# A two-helix minibinder on a MarR-type protein

The surface covered by the binder is built mostly from helices, and its leucine, isoleucine and aromatic side chains are interspersed with charged ones. It belongs to an HTH marR-type domain-containing protein from Gammaproteobacteria. The binder, 63 residues long, lays two helices against it.

Target sequence: MAIQDFSRSLPMMLYQALDVLLPKFRRIFNEYGLTEQQWRILRVLWEHKKIALGKLSDLTLIPSPSLVGIVDRLEFSGFITRDRSKKDRRVVYVLATKKGREMEKKVMPRVLDTYNEIRESFEPDEWDQLIDSLKKITVMEELKR

Starting binder: SDDDFDAFLFLLFALRTPLSRFVRAFRRSPDRNSPEFQRALREFQRDARRAFRAFRRRIRRRQ

The predicted pose of the binder on its target:
């Protein structure tokens, strides 16, 4: 009884949705030698010239302890590099290399195709309403104090 | 737009590990009144709030 009630809960419904959706993207990433977390890091770096590690953690939603190891692997593979700030030695910037930026041209068309397939499962209004509903959740958190 | 999907996809990835951990904890201790379940629920709520906060921040920057 409690298990069936939980199976219709928002956390369980989200878990089930992720179980359907994420393998589609993982297959794309793995075809190009990337894990999903590596893709998240590169995706952020494709939008920024360089970024401090702390901000990268916030934007990728990867906790700082985990992020360091993933960044190490991406650097070893030649996709990113570190650049220590001359102004403040405590700050380490990360940026995509030329190889890392060329990966965008290979991966993102496939990601966009998959994104469009998922969006086509929704009526246009449904997709917009989903995004708006997620925005409302964030506003509710702000109003709580 | 592609930016909205990107924010949504990041949210889904950020929730995957907390959700998996919570589901495993529930399966091991399905009594919702147990200390184990309540601890798992609080940890999930904390992680989810962090993920939604980051999602909100990403959506707002495009305004």
């Amino acid at each position: 009884m409690a298990i069936q009630d939980f199976s219709r809960s928002l956390p369980m419904m989200l878990y089930q949705a992720l179980d359907v959706l994420l393998p589609k993207f993982r297959r794309i990433f793995n075809e190009y030698g990337l894990t999903e977390q590596q893709w998240r890091i590169l995706r952020v770096l494709w939008e920024h010239k360089k970024i401090a590690l702390g901000k990268l953690s916030d934007l990728t939603l990867i906790p700082s302890p985990s992020l360091v190891g993933i960044v190490d692997r991406l650097e070893f593979s030649g996709f990113i590099t570190r650049d220590r700030s001359k102004k403040d030695r405590r700050v380490v910037y990360v940026l995509a290399t030329k190889k890392g930026r060329e990966m965008e041209k290979k991966v993102m068309p496939r990601v966009l195709d998959t994104y469009n397939e998922i969006r086509e499962s929704f009526e246009p209004d449904e997709w917009d309403q989903l995004i708006d509903s997620l925005k409302k959740i964030t506003v509710m958190e702000e109003l709580k104090r | 737009s592609d930016d909205d999907f990107d924010a949504f996809l990041f949210l889904l990835f950020a929730l995957r590990t907390p959700l998996s951990r919570f589901v495993r904890a529930f399966r091991r201790s399905p009594d919702r009144n147990s200390p184990e379940f309540q601890r798992a629920l609080r940890e999930f709520q904390r992680d989810a709030r962090r993920a939604f906060r980051a999602f909100r921040r990403r959506i707002r920057r495009r305004q």

All structures and binding effects described here are computed, not measured. Each candidate is made from the running best and compared with it.

## Candidate 1: F5M

Binder F5, early in helix 1, packs against target F25, Y115 and W127. With methionine in its place, predicted binding is improved, and the candidate becomes the running best.

M5 keeps Y115 but trades the other aromatics for target V111 and L112. Binder F8 now also reaches Y115, although binder D2 loses its salt bridge to target R119. A flexible hydrophobic chain may fit here more easily than a rigid ring.

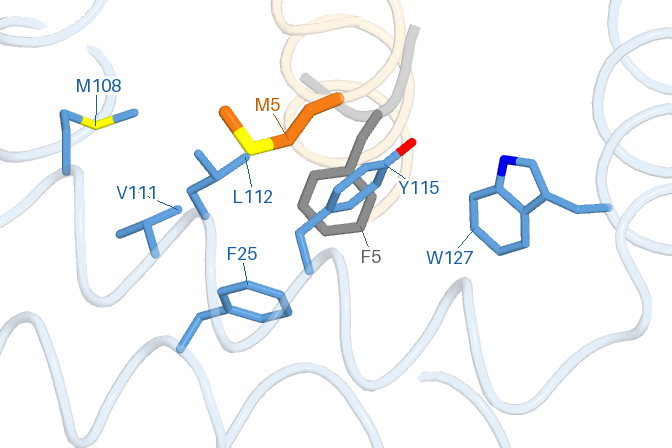
F5M among target F25, V111, L112, Y115 and W127, with the old side chain gray, the new one orange and target residues blue. Dashes in these pictures mark polar contacts in a single prediction; some don't hold up in repeat predictions, and the text doesn't count them.

## Candidate 2: F13Y

In the middle of helix 1, binder F13 contacts target L22, F25, F29, E36, W39 and R40. The predicted effect of tyrosine is negative, so F13 stays.

Y13 loses F25 and W39. The added hydroxyl probably does not fit this enclosed site and shifts the ring away from those aromatic partners.

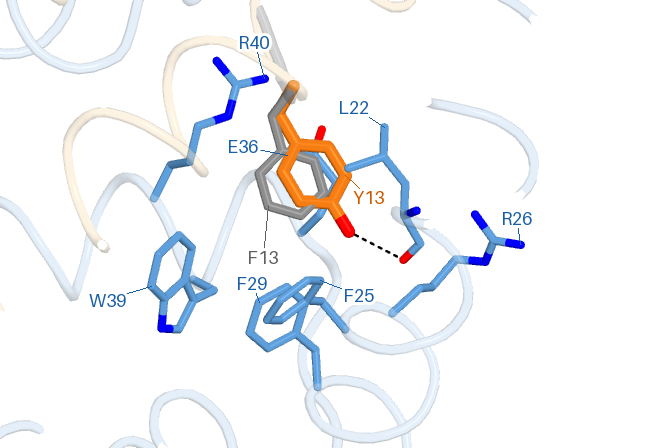
F13Y with target L22, F25, F29, E36, W39 and R40.

## Candidate 3: F26W

Binder F26, late in helix 1, rests on I3 and F6 near the target's N-terminus. Tryptophan is predicted to be tolerated, with no clear gain, and is not kept.

W26 touches F6 but not I3. The larger ring seems to find room without finding more surface to cover.

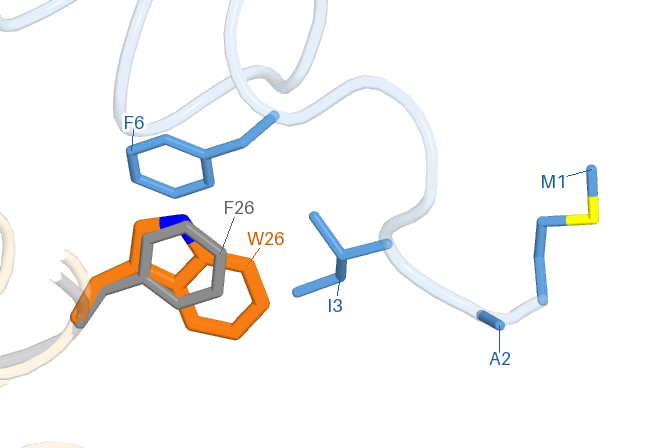
F26W beside target I3 and F6.

## Candidate 4: S20V

Binder S20, in helix 1, only grazes target Y15. Valine leaves predicted binding essentially unchanged, and serine remains.

V20 does pack against Y15, but this small hydrophobic contact apparently adds little.

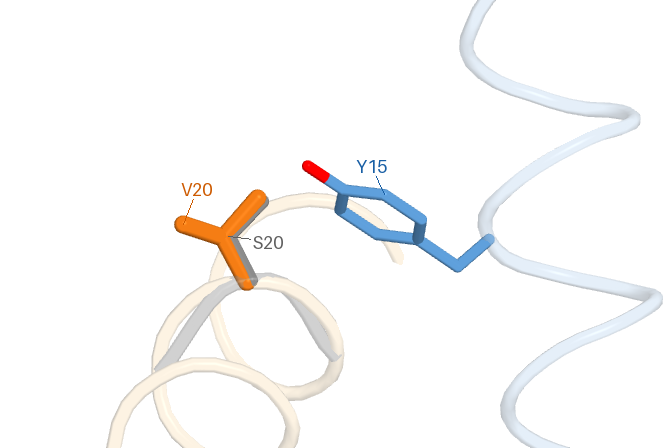
S20V next to target Y15.

## Candidate 5: R16D

Binder R16, in helix 1, lies against target L22 and close to the like-charged target R26. Aspartate is expected to help, and this candidate is the new running best.

D16 retains the L22 contact and forms a salt bridge with R26. Turning a repulsion into an attraction is the likely source of the gain.

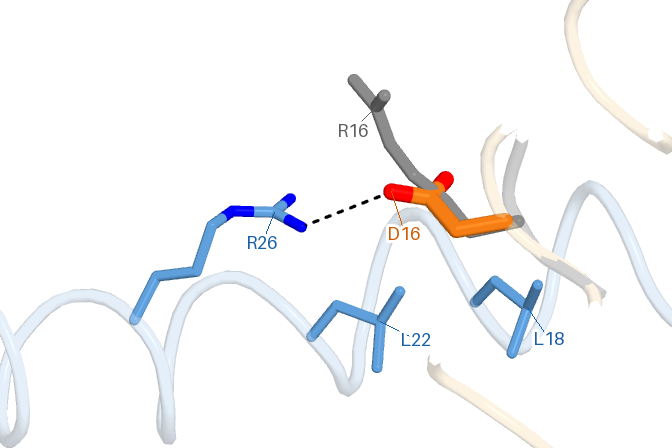
R16D with target L18, L22 and R26.

## Candidate 6: F22Y

Binder F22, in helix 1, packs against target F6 and P11. Predicted binding is about the same with tyrosine, which is not carried forward.

Y22 keeps both contacts. Unlike position 13, this site appears to have space for a hydroxyl.

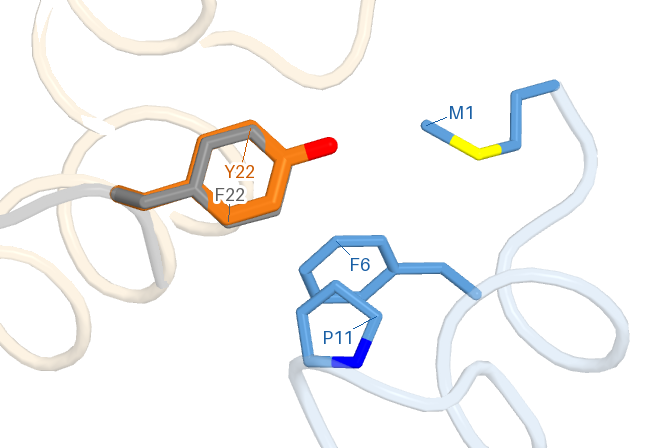
F22Y near target F6 and P11.

## Candidate 7: R56N

In the running best, binder R56 of helix 2 makes only slight contact with target T138. Asparagine brings neither a clear predicted gain nor a loss, so arginine stays.

N56 packs against target K135 and hydrogen-bonds to T138. An exposed hydrogen bond competes with water, which may explain its lack of effect.

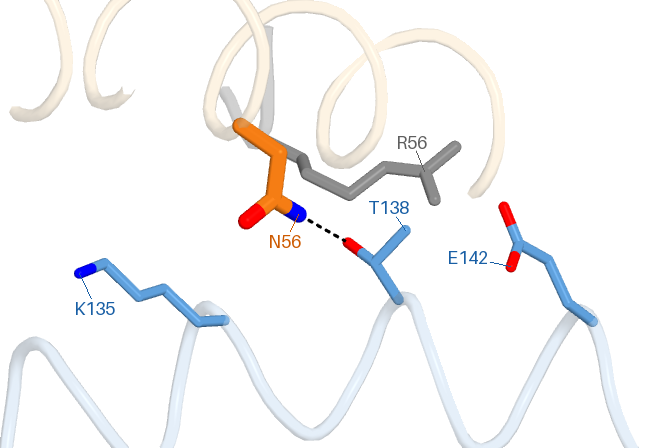
R56N with target K135, T138 and E142.

## Candidate 8: Q63Y

Q63, the binder's last residue, lies beyond helix 2 and brushes target K135. Tyrosine has a neutral predicted effect and is set aside.

Y63 makes no lasting contact with the target, so this terminus probably contributes little.

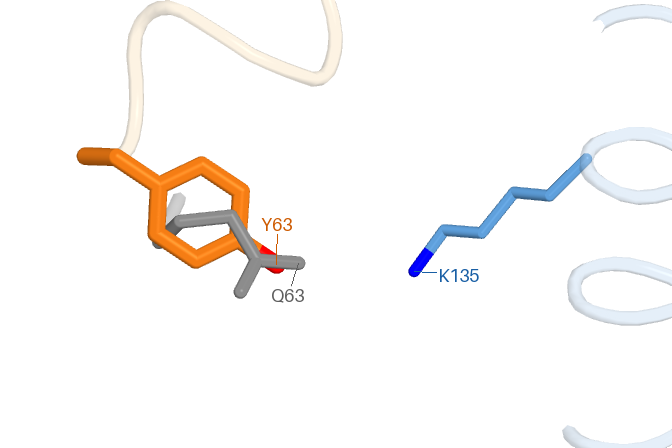
Q63Y and target K135.

## Candidate 9: F55Y

Binder F55, in helix 2, packs against target L134 and K135. Tyrosine produces a large predicted loss and is rejected.

Y55 gives up L134 and only skims target I131 and K135, while binder I59 also loses K135. A hydroxyl is costly to bury without a partner, and here it may push this part of the helix off the target.

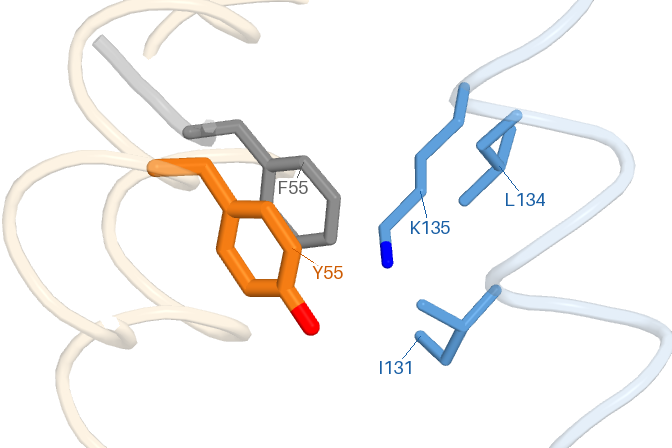
F55Y with target I131, L134 and K135.

## Candidate 10: D4E/F22L

These replacements lie far apart along helix 1. Binder D4 has only marginal contact with target Y115, while binder F22 sits on target F6 and P11. Together they are predicted to be advantageous, and both enter the running best.

E4 hydrogen-bonds to target Y115 and W127 and packs against I131, while L22 keeps F6 but loses P11. Glutamate's longer reach is a plausible explanation, but neither replacement is tested alone, so the credit cannot be assigned.

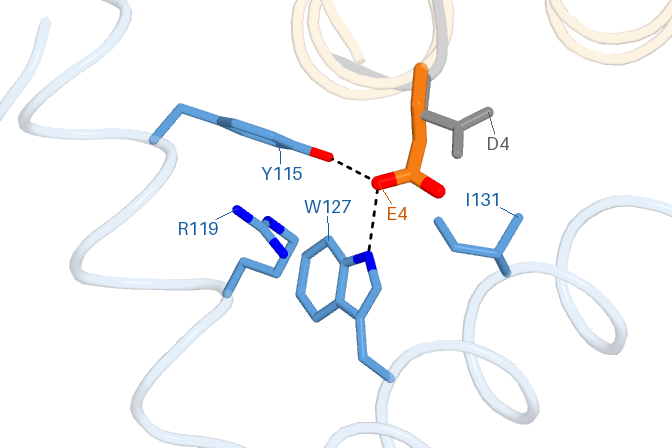
D4E with target Y115, R119, W127 and I131.

## Candidate 11: D16R/F52M

Binder D16 touches target L22 and pairs with R26, and binder F52, in helix 2, packs against target I137 and V139. Predicted binding is reduced, and neither replacement is kept.

R16 again faces the positive charge of R26. M52 contacts target L134, I137 and T138 but not V139, and binder F44 loses target P11 and L143. Candidate 5 suggests that the charge reversal accounts for at least part of the loss; the share of F52M is unknown.

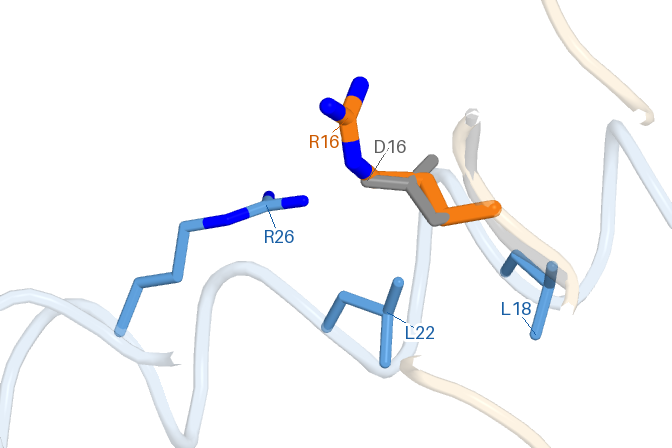
D16R with target L18, L22 and R26.

## Candidate 12: D2N/F26W

Binder D2, at the start of helix 1, makes glancing contact with target R43 and L112, and binder F26 packs against target F6. The pair leaves predicted binding much as it was, and the running best stands.

N2 is as loosely engaged as D2, and W26 still rests on F6. The charge at position 2 seems to matter little at this stage.

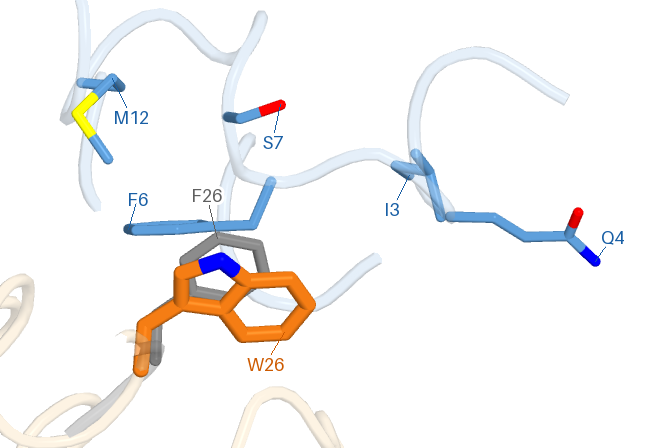
F26W with target I3, F6, S7 and M12.

## Candidate 13: S20T

Binder S20 still sits at the fringe of target Y15. Threonine is expected neither to help nor to hurt, and is not adopted.

T20 hardly reaches Y15 either. Taken with valine, it suggests a position indifferent among small side chains.

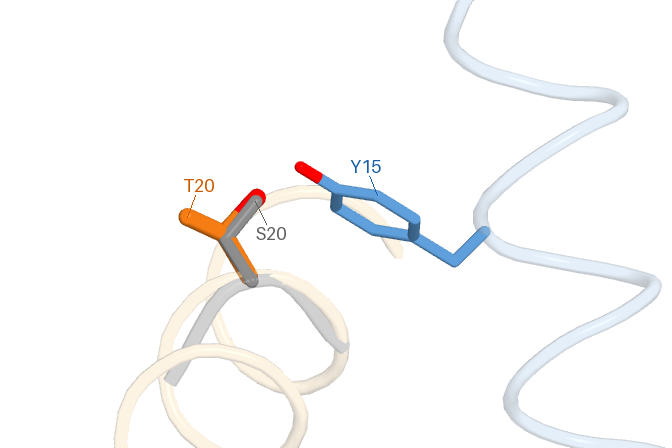
S20T next to target Y15.

## Candidate 14: D16E/A54S

Binder D16 lies on target L22 and bridges to R26, while binder A54, in helix 2, touches L61 in a target loop. The combination is predicted to be tolerated without benefit, so the running best is retained.

E16 preserves both interactions but comes near the like-charged target E36, and S54 still touches L61. Either acid appears able to serve R26, though small opposing effects of the two replacements cannot be excluded.

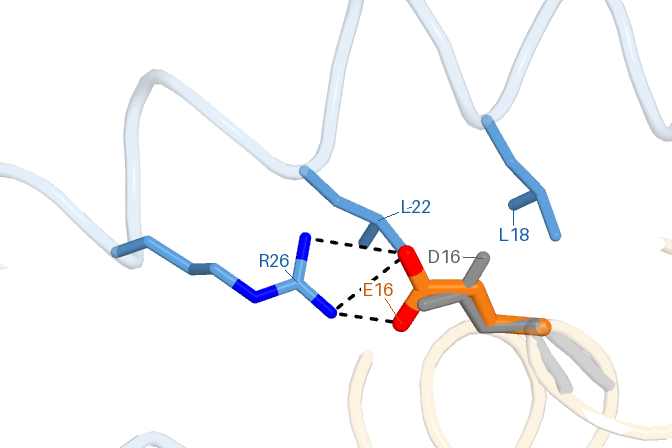
D16E with target L18, L22 and R26.

## Candidate 15: L9P

Binder L9, within helix 1, packs against target F25 and W39. Proline is predicted to be damaging, and leucine stays.

P9 keeps both partners, but binder E4 loses target W127 and I131, and binder F13 loses W39. Proline lacks the amide hydrogen that helical hydrogen bonding requires, so it probably distorts the helix and displaces residues on either side.

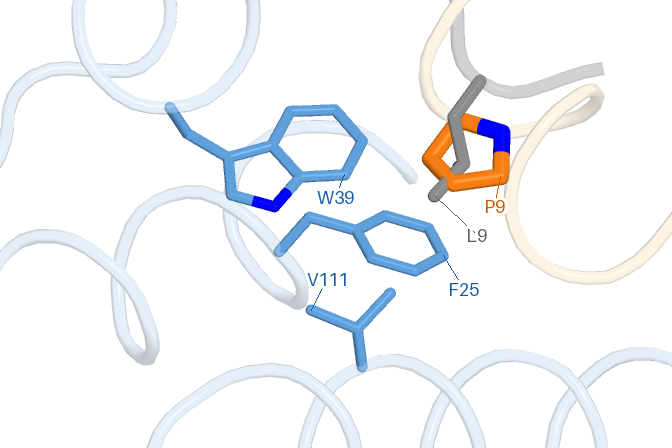
L9P with target F25, W39 and V111.

## Candidate 16: F55D

Binder F55 lies against target L134 and K135, as before. With aspartate, the predicted effect is strongly negative, and the candidate is discarded.

D55 holds no stable target contact, despite the nearby positive charge of K135. In helix 1, binder F8 loses target L134, and binder F10 loses W39 and R43. As with tyrosine, a polar group seems unable to stand in for the plain ring's hydrophobic packing.

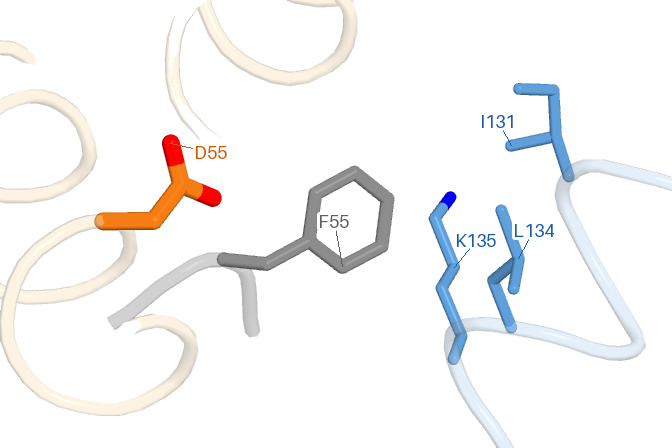
F55D with target I131, L134 and K135.

## The resulting design

Candidate 10 is the best overall, carrying D4E/F5M/R16D/F22L. Its predicted binding is greatly improved over the start, and its interface is modelled with confidence.

Final binder: SDDEMDAFLFLLFALDTPLSRLVRAFRRSPDRNSPEFQRALREFQRDARRAFRAFRRRIRRRQ

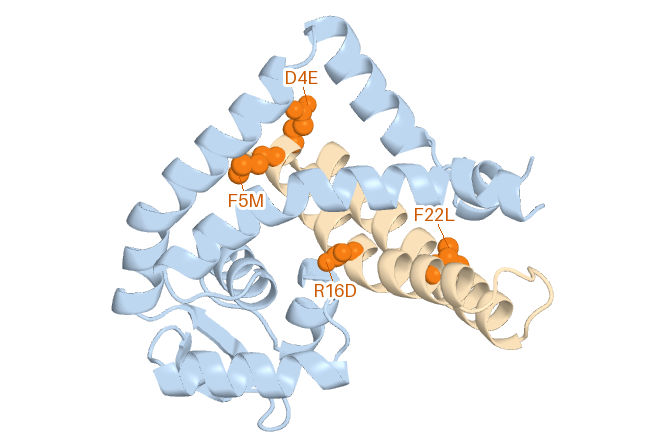
The whole final complex, with the target pale blue, the binder pale orange and side chains that differ from the start as orange spheres.

## What the predictions favor

The modelled interface rests on a hydrophobic face along binder helix 1. L9, F10 and F13 gather around target W39, while F8, L12 and L19 cover neighbouring nonpolar surface. Of these, only positions 9 and 13 are tested, and the predictions favor leucine over proline and phenylalanine over tyrosine. At position 5 they prefer methionine to phenylalanine, against target V111, L112 and Y115. On helix 2, phenylalanine at position 55, against target L134 and K135, is the most sensitive residue examined.

Among polar contacts, the predictions favor an acid at binder position 16, opposite target R26. Glutamate at position 4, reaching target Y115 and W127, is favored together with leucine at position 22. Binder positions 2, 20, 26, 56 and 63 accept the replacements tried but yield no predicted gain.

The changes to avoid are a hydroxyl on the ring at position 13 or 55, aspartate at 55, arginine facing target R26, and proline in the contact face of helix 1.